# Side-chain substitutions in a minibinder against a DUF5069 domain-containing protein

The target is a DUF5069 domain-containing protein from Verrucomicrobiota.

Target sequence: MPAVADLRSPYVKVGRLVYFGRMLDKIRLHAAGRLPAAYVANLGETKPIFFDARCCVFLGLSYASIRDRTLAGGTDEEILAWAEEQGKCHTDAECVVWNRFMVKLGWRDDRSAMLRVRVEEFGLQGRPIETVFDLIDYDEGRDPVRDRAWESV

Starting binder sequence: NSEDETGEERDERINRIAEILLARRDILKDYLENHLPPDSPAAKIVRAMIEATEDELELYAIY

Folding the sequences together gives this model.
Amino acid sequence: MPAVADLRSPYVKVGRLVYFGRMLDKIRLHAAGRLPAAYVANLGETKPIFFDARCCVFLGLSYASIRDRTLAGGTDEEILAWAEEQGKCHTDAECVVWNRFMVKLGWRDDRSAMLRVRVEEFGLQGRPIETVFDLIDYDEGRDPVRDRAWESV
Amino acid sequence: NSEDETGEERDERINRIAEILLARRDILKDYLENHLPPDSPAAKIVRAMIEATEDELELYAIY
Repeated sequence: MPAVADLRSPYVKVGRLVYFGRMLDKIRLHAAGRLPAAYVANLGETKPIFFDARCCVFLGLSYASIRDRTLAGGTDEEILAWAEEQGKCHTDAECVVWNRFMVKLGWRDDRSAMLRVRVEEFGLQGRPIETVFDLIDYDEGRDPVRDRAWESV
Repeated sequence: NSEDETGEERDERINRIAEILLARRDILKDYLENHLPPDSPAAKIVRAMIEATEDELELYAIY
């Protein structure tokens, strides 16, 4: 996919959490009519395997409440502080567990076969892709190996 | 032939398929919610069709 402007890598943290910033970006882009259909397909929490759904469970909040709060404005840090107040505020150790779980999805798990199919479909067979986060970054024109993306997780 | 497809052509195809599947899902959900009794045999069939559509979307969706 060509790079989507204003869509962050899932590796990038807001506060202590990977993925959360990307979830907010997708919400904003969708509301603006700038999110391509392939990304719209996984928005929200209707299936537990959606990354948005996993984030909602972790935060203890509905997708609709996070979406509405995000579209009301403010910085990502303000929205995260709100989410921690209204939902669950985790320990540093729990945030590490979240981060390391999310960045390894697709590695030696029930999503690994799908990941290999997607790598071939996207023409990325020559890239060092081990996880869904890696696939997303390479597909969107980032280089998580060069950026050492997982080292800050 | 997908082997002759450029990266831009592939991306366009994936987004077109996703658009069609999203539209199908939305039409089915609206029909279920607004036109069928929730315990009807037809509602059970439409819920299965929605589930199948969402499974197909997963093949093309980007997180």

All structures and binding effects described here are computed predictions that only experiments could confirm.

## The binder's C-terminal loop and helical faces

Candidate 1 carries the binder substitutions p.Asp26Ala and p.Ile62Lys and comes out ahead of the starting design in the prediction. Position 26, in helix 1, has no persistent target contact in either form. In the C-terminal loop, Ile62 rests against target Met1, Ala38 and Tyr39. Lys62 keeps the backbone hydrogen bond to target Ala38, lies along Tyr39 and Phe122, and adds a salt bridge to Asp139. Lysine's long aliphatic stem and charged tip plausibly suit this mixed surface, although its effect is not isolated. Both substitutions enter the working design.

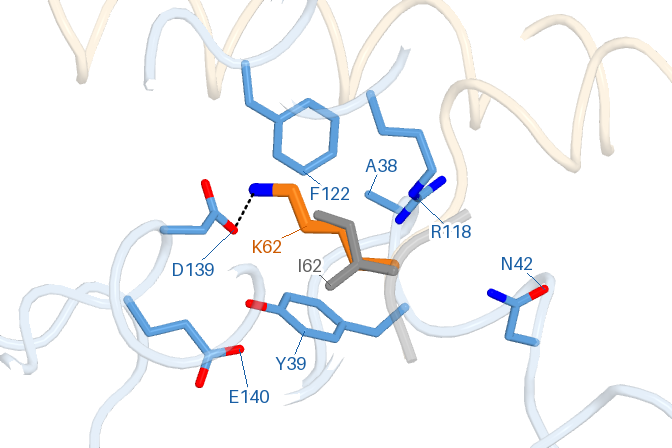
Binder p.Ile62Lys near target Ala38, Tyr39, Phe122 and Asp139, with the old side chain gray, the new one orange and target residues blue. Throughout, dashed lines are the polar contacts of just the one model drawn; the text goes by what most predictions agree on, which may be fewer bonds.

Candidate 2, with p.Ala18Gly and p.Glu58Ile, is far inferior to the working design by the score. Beforehand, Ala18 in helix 1 touches target Ala38, and Glu58 in helix 2 forms a salt bridge with target Lys47. The altered binder cannot be placed reliably, so its contacts are unknown. Glycine may destabilize the helix, and isoleucine cannot pair with a charge.

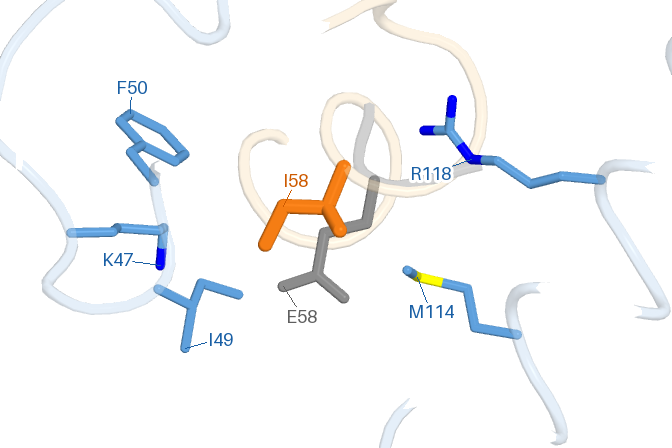
Binder p.Glu58Ile with target Lys47, Met114 and Arg118.

With p.Glu54Asp and p.Lys62Pro, candidate 3 falls far behind in the prediction. The replaced Glu54 and Lys62 form salt bridges with target Lys47 and Asp139, respectively, and no trustworthy arrangement emerges for the new complex. Aspartate has a shorter reach, while proline lacks both lysine's charge and a backbone amide hydrogen. Either change could unsettle the interface.

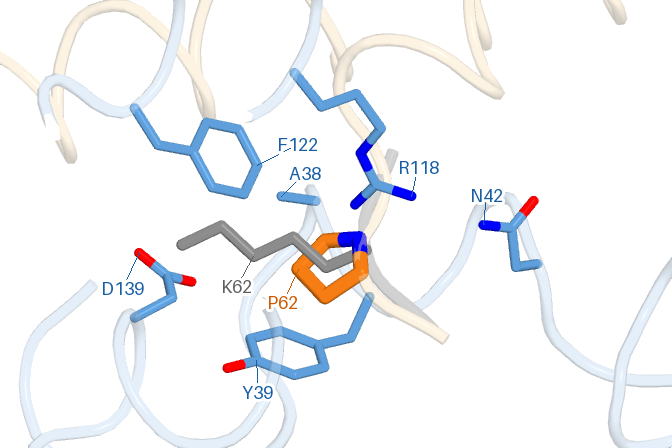
Binder p.Lys62Pro beside target Ala38, Tyr39 and Asp139.

Candidate 4 introduces p.Arg10Asp and p.Asn15Ser into helix 1 and is inferior by the score. Arg10 hydrogen-bonds to the target backbone at Phe122, and binder Asn15 does so at target Ala37 and Ala38. Their replacements only graze these sites, probably because they are too short to reach the same backbone groups.

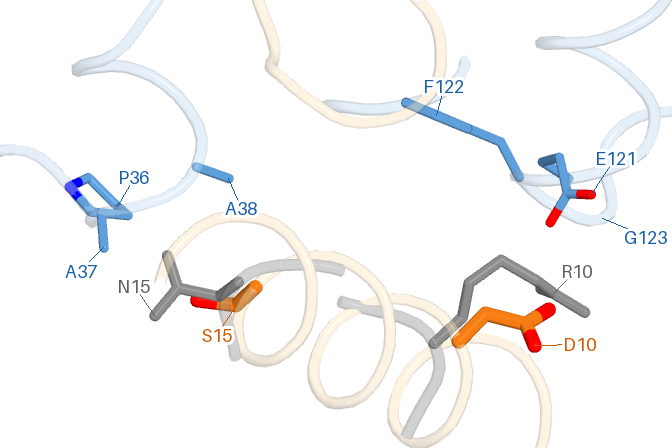
Binder p.Arg10Asp and p.Asn15Ser with target Ala37, Ala38, Phe122 and Gly123.

## The terminal residues and the approach from helix 2

The pairing of p.Lys62Trp and p.Tyr63Asp puts candidate 5 behind in the prediction. Trp62 reaches target Leu135 and Ile136 but forms no salt bridge with Asp139. Binder Tyr63 lies against target Asn42, Phe51 and Val132; aspartate gives up Val132 and adds hydrogen bonds to target Lys26, Asn42 and the Phe51 backbone. These additions apparently do not offset the lost charge pair or nonpolar contact.

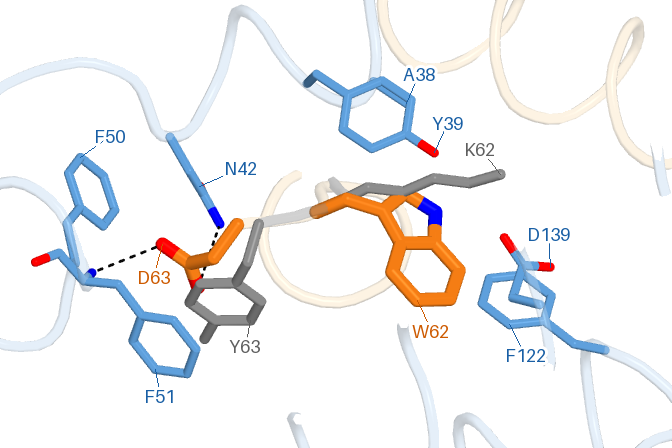
Binder p.Lys62Trp and p.Tyr63Asp among target Tyr39, Asn42, Phe51 and Asp139.

Candidate 6, carrying p.Lys62Phe and p.Tyr63Phe, is inferior by the score. Phe62 keeps contact with target Ala38, Tyr39 and Phe122, and binder Phe63 meets target Phe51, Met114, Val132 and Ile136. Nonpolar contact is ample, yet the salt bridge to target Asp139 is again absent, suggesting that hydrophobic bulk does not replace it.

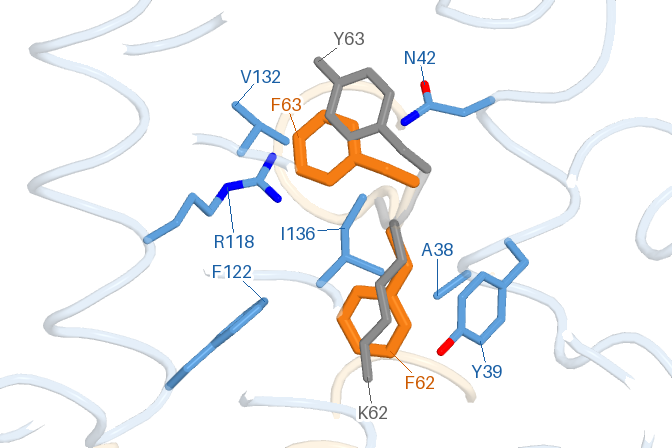
Binder p.Lys62Phe and p.Tyr63Phe with target Tyr39, Phe122, Val132 and Ile136.

In candidate 7, p.Glu19Ala and p.Ala61Pro together come out behind in the prediction. Shortening Glu19 in helix 1 leaves little contact with target Ala37. In the loop, Pro61 leans against target Arg118 but lacks alanine's backbone hydrogen bond to it. Binder Arg13, Ile14 and Tyr60 also lose contacts around target Glu121 and Phe122, perhaps because the constrained loop shifts how the binder sits.

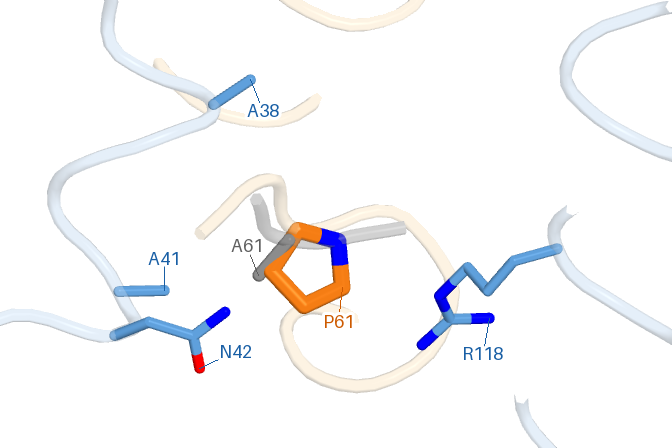
Binder p.Ala61Pro near target Ala41, Asn42 and Arg118.

Candidate 8 combines p.Glu54Met and p.Leu59Glu in helix 2 and is about level by the score. Met54 loses the salt bridge to target Lys47 and finds no lasting partner. Glu59 lacks leucine's backbone hydrogen bond to target Arg118 and only brushes that residue and Glu121. Those interactions seem dispensable here, unless the substitutions offset each other. Neither is retained.

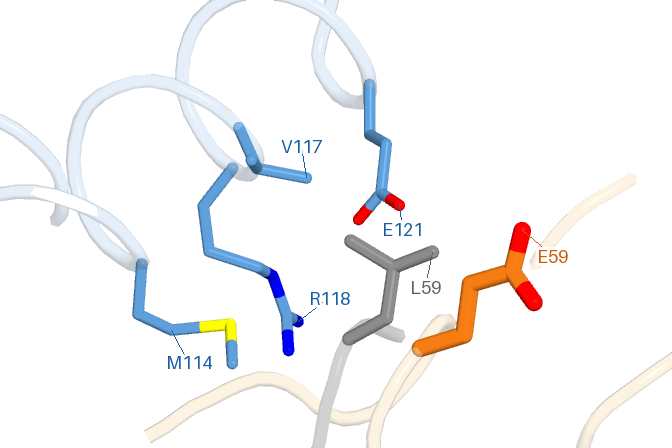
Binder p.Leu59Glu with target Met114, Val117, Arg118 and Glu121.

With p.Arg13Asn and p.Tyr63Arg, candidate 9 is inferior by the score. Asn13, in helix 1, loses arginine's salt bridge to target Glu121. Binder Arg63 still touches target Phe51 and hydrogen-bonds to the Ile49 backbone, but it brings a positive charge close to target Arg111. Lost attraction and new repulsion are both plausible causes.

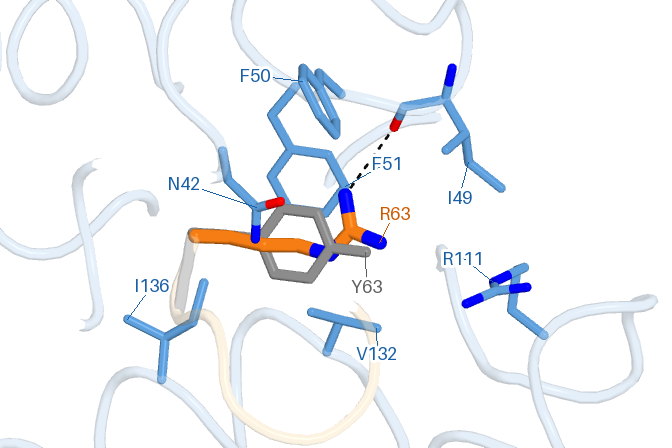
Binder p.Tyr63Arg beside target Ile49, Phe51 and Arg111.

Candidate 10, with p.Lys29Val and p.Tyr63Val, comes out ahead in the prediction. Neither residue at position 29 of helix 1 engages the target consistently. Val63 preserves the backbone hydrogen bond to target Arg22 and the contact with Phe51, exchanging target Asn42 and Val132 for Ile136. A compact nonpolar side chain may fit this patch more easily, although helix 2 loses some contacts and position 29 could contribute indirectly. The working design takes both substitutions.

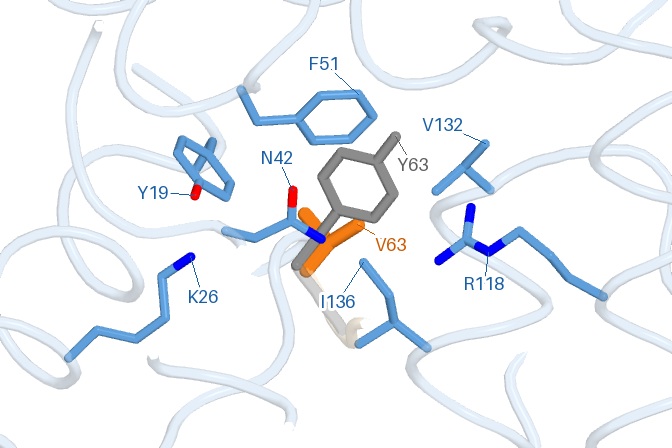
Binder p.Tyr63Val among target Asn42, Phe51, Val132 and Ile136.

Introducing p.Glu58Phe and p.Lys62Asn makes candidate 11 far inferior by the score. In the working design, Glu58 now pairs with target Arg111 and touches Met114, while binder Lys62 pairs with target Asp139. The candidate's placement is too uncertain to assign contacts, but neither neutral replacement can form a salt bridge, which may explain the decline.

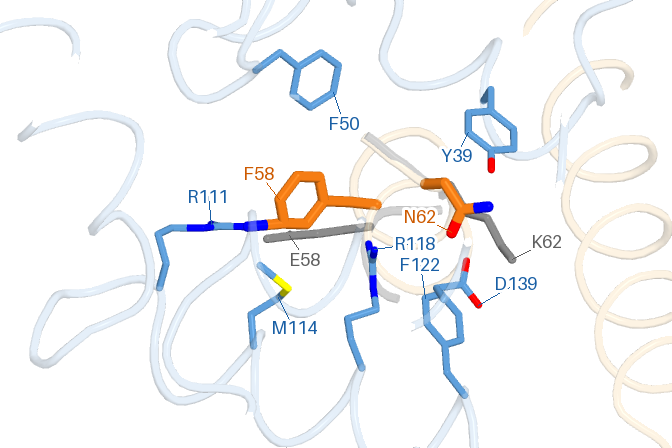
Binder p.Glu58Phe and p.Lys62Asn with target Arg111, Met114, Phe122 and Asp139.

Candidate 12 joins p.Glu19Ala to p.Leu59Lys and is superior by the score. Ala19 again largely withdraws from target Ala37. Whereas binder Leu59 only skims the target helix, Lys59 settles against target Met114 and Val117, presumably through its flexible aliphatic stem. The contrast with candidate 7 hints that the partner of p.Glu19Ala decides the outcome, though the backgrounds also differ. Both substitutions are carried forward.

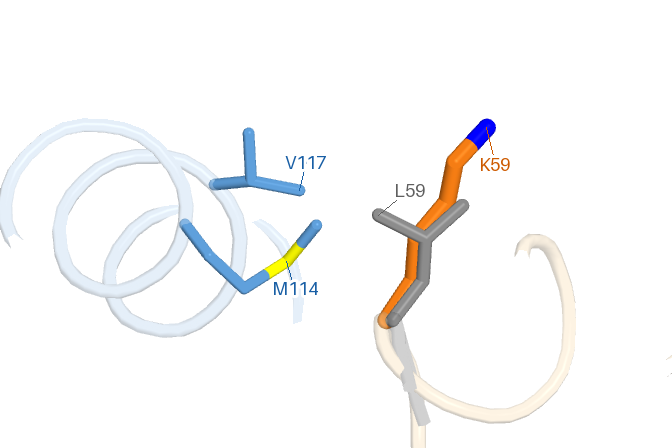
Binder p.Leu59Lys beside target Met114 and Val117.

## The target surface around Ala37, Ala38 and Phe122

Candidate 13, bearing p.Ala18Leu and p.Tyr60Asp, comes out far behind in the prediction. Leu18 touches target Ala37 and Ala38 just as alanine does, so its bulk gains no new partner. In helix 2, Asp60 loses tyrosine's contact with target Glu121, and elsewhere binder Arg10 disengages from target Phe122 and Gly123. Leucine may push helix 1 outward, or aspartate may be unwelcome near the target's acidic Glu121.

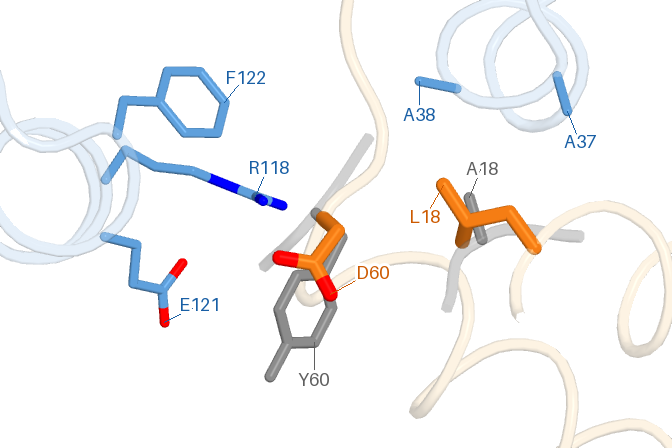
Binder p.Ala18Leu and p.Tyr60Asp with target Ala37, Ala38, Arg118 and Glu121.

The substitutions p.Arg10Gln and p.Asp11Ile leave candidate 14 inferior by the score. Gln10 keeps contact with target Phe122 but not Gly123. Binder Ile11 still touches target Met1 and removes a negative charge from beside target Asp139. That expected relief brings no net gain, possibly because arginine's reach or charge matters more, as candidate 4 also suggests.

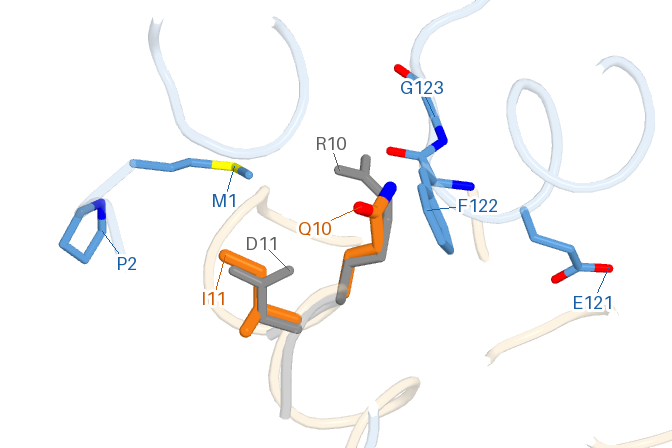
Binder p.Arg10Gln and p.Asp11Ile near target Met1, Phe122 and Gly123.

Candidate 15 has p.Ala19Gln and p.Leu22Ile and comes out behind in the prediction. Gln19 regains contact with target Ala37. However, binder Leu22 spans target Ala37, Val40 and Ala41, whereas isoleucine reaches only Ala41, and binder Ala18 also parts from target Ala37. Branching closer to the backbone may cover this patch less well.

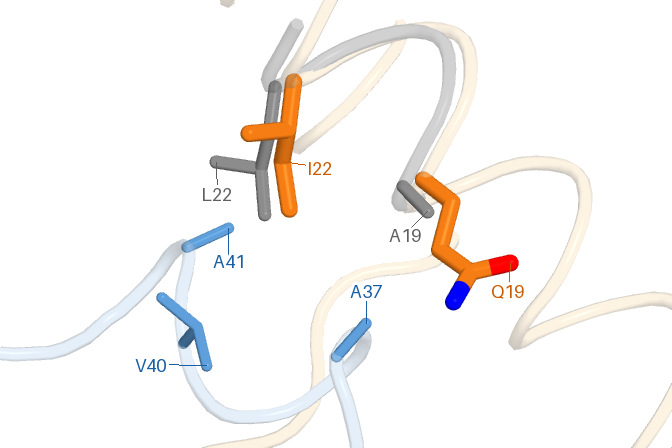
Binder p.Ala19Gln and p.Leu22Ile with target Ala37, Val40 and Ala41.

With p.Lys62Val and p.Val63Phe, candidate 16 is far inferior by the score. Val62 retains contact with target Ala38, Tyr39 and Phe122 but cannot pair with Asp139. Binder Phe63 trades target Ile136 for Asn42 and Val132, resembling the original tyrosine, and binder Lys59 loses target Met114. The result is consistent with a preference for lysine followed by a compact nonpolar residue.

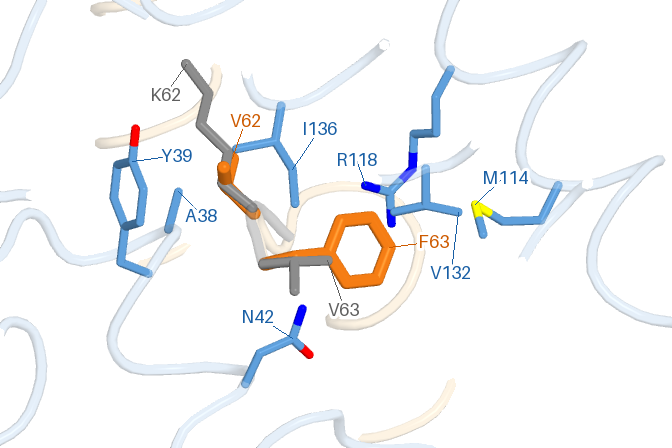
Binder p.Lys62Val and p.Val63Phe among target Ala38, Tyr39, Val132 and Ile136.

## The interface as a whole

The best design overall is candidate 12, which carries p.Glu19Ala, p.Asp26Ala, p.Lys29Val, p.Leu59Lys, p.Ile62Lys and p.Tyr63Val. It comes out far ahead of the starting design in the prediction, and its interface is modelled with confidence.

Final binder sequence: NSEDETGEERDERINRIAAILLARRAILVDYLENHLPPDSPAAKIVRAMIEATEDELEKYAKV

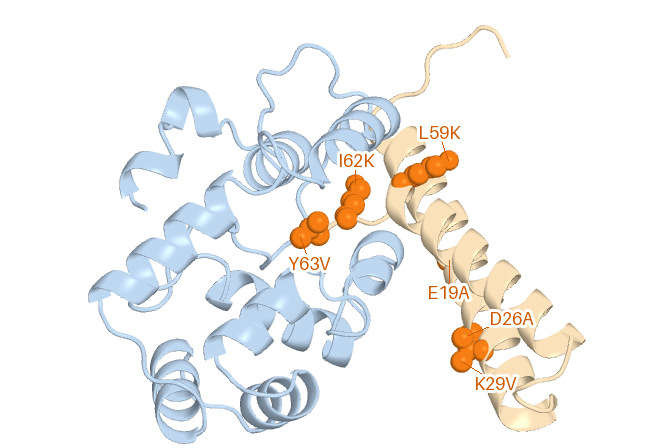
The whole final complex, with the target pale blue, the binder pale orange and side chains that differ from the start as orange spheres.

Because every candidate changes two residues, preferences at single positions remain inferences. The predictions most consistently favor lysine at binder position 62, combining a backbone hydrogen bond to target Ala38, contact with Tyr39 and Phe122, and a salt bridge to Asp139. At position 63 they favor a compact nonpolar residue, valine, against target Phe51 and Ile136.

In helix 2, they favor glutamate at 58 near the target's basic residues, lysine at 59 along target Met114 and Val117, and tyrosine at 60 against target Glu121. In helix 1, they favor a long arginine at 10 by target Phe122, then a hydrogen-bonding asparagine at 15, a small alanine at 18 and leucine at 22 along the target stretch from Ala37 to Ala41.

The predictions disfavor designs that put proline in the C-terminal loop, remove the charge at 58 or 62, place a charged or aromatic side chain at 63, or replace alanine at 18 with glycine or leucine. Extra nonpolar contact does not appear to improve predicted binding when it costs the salt bridge to target Asp139.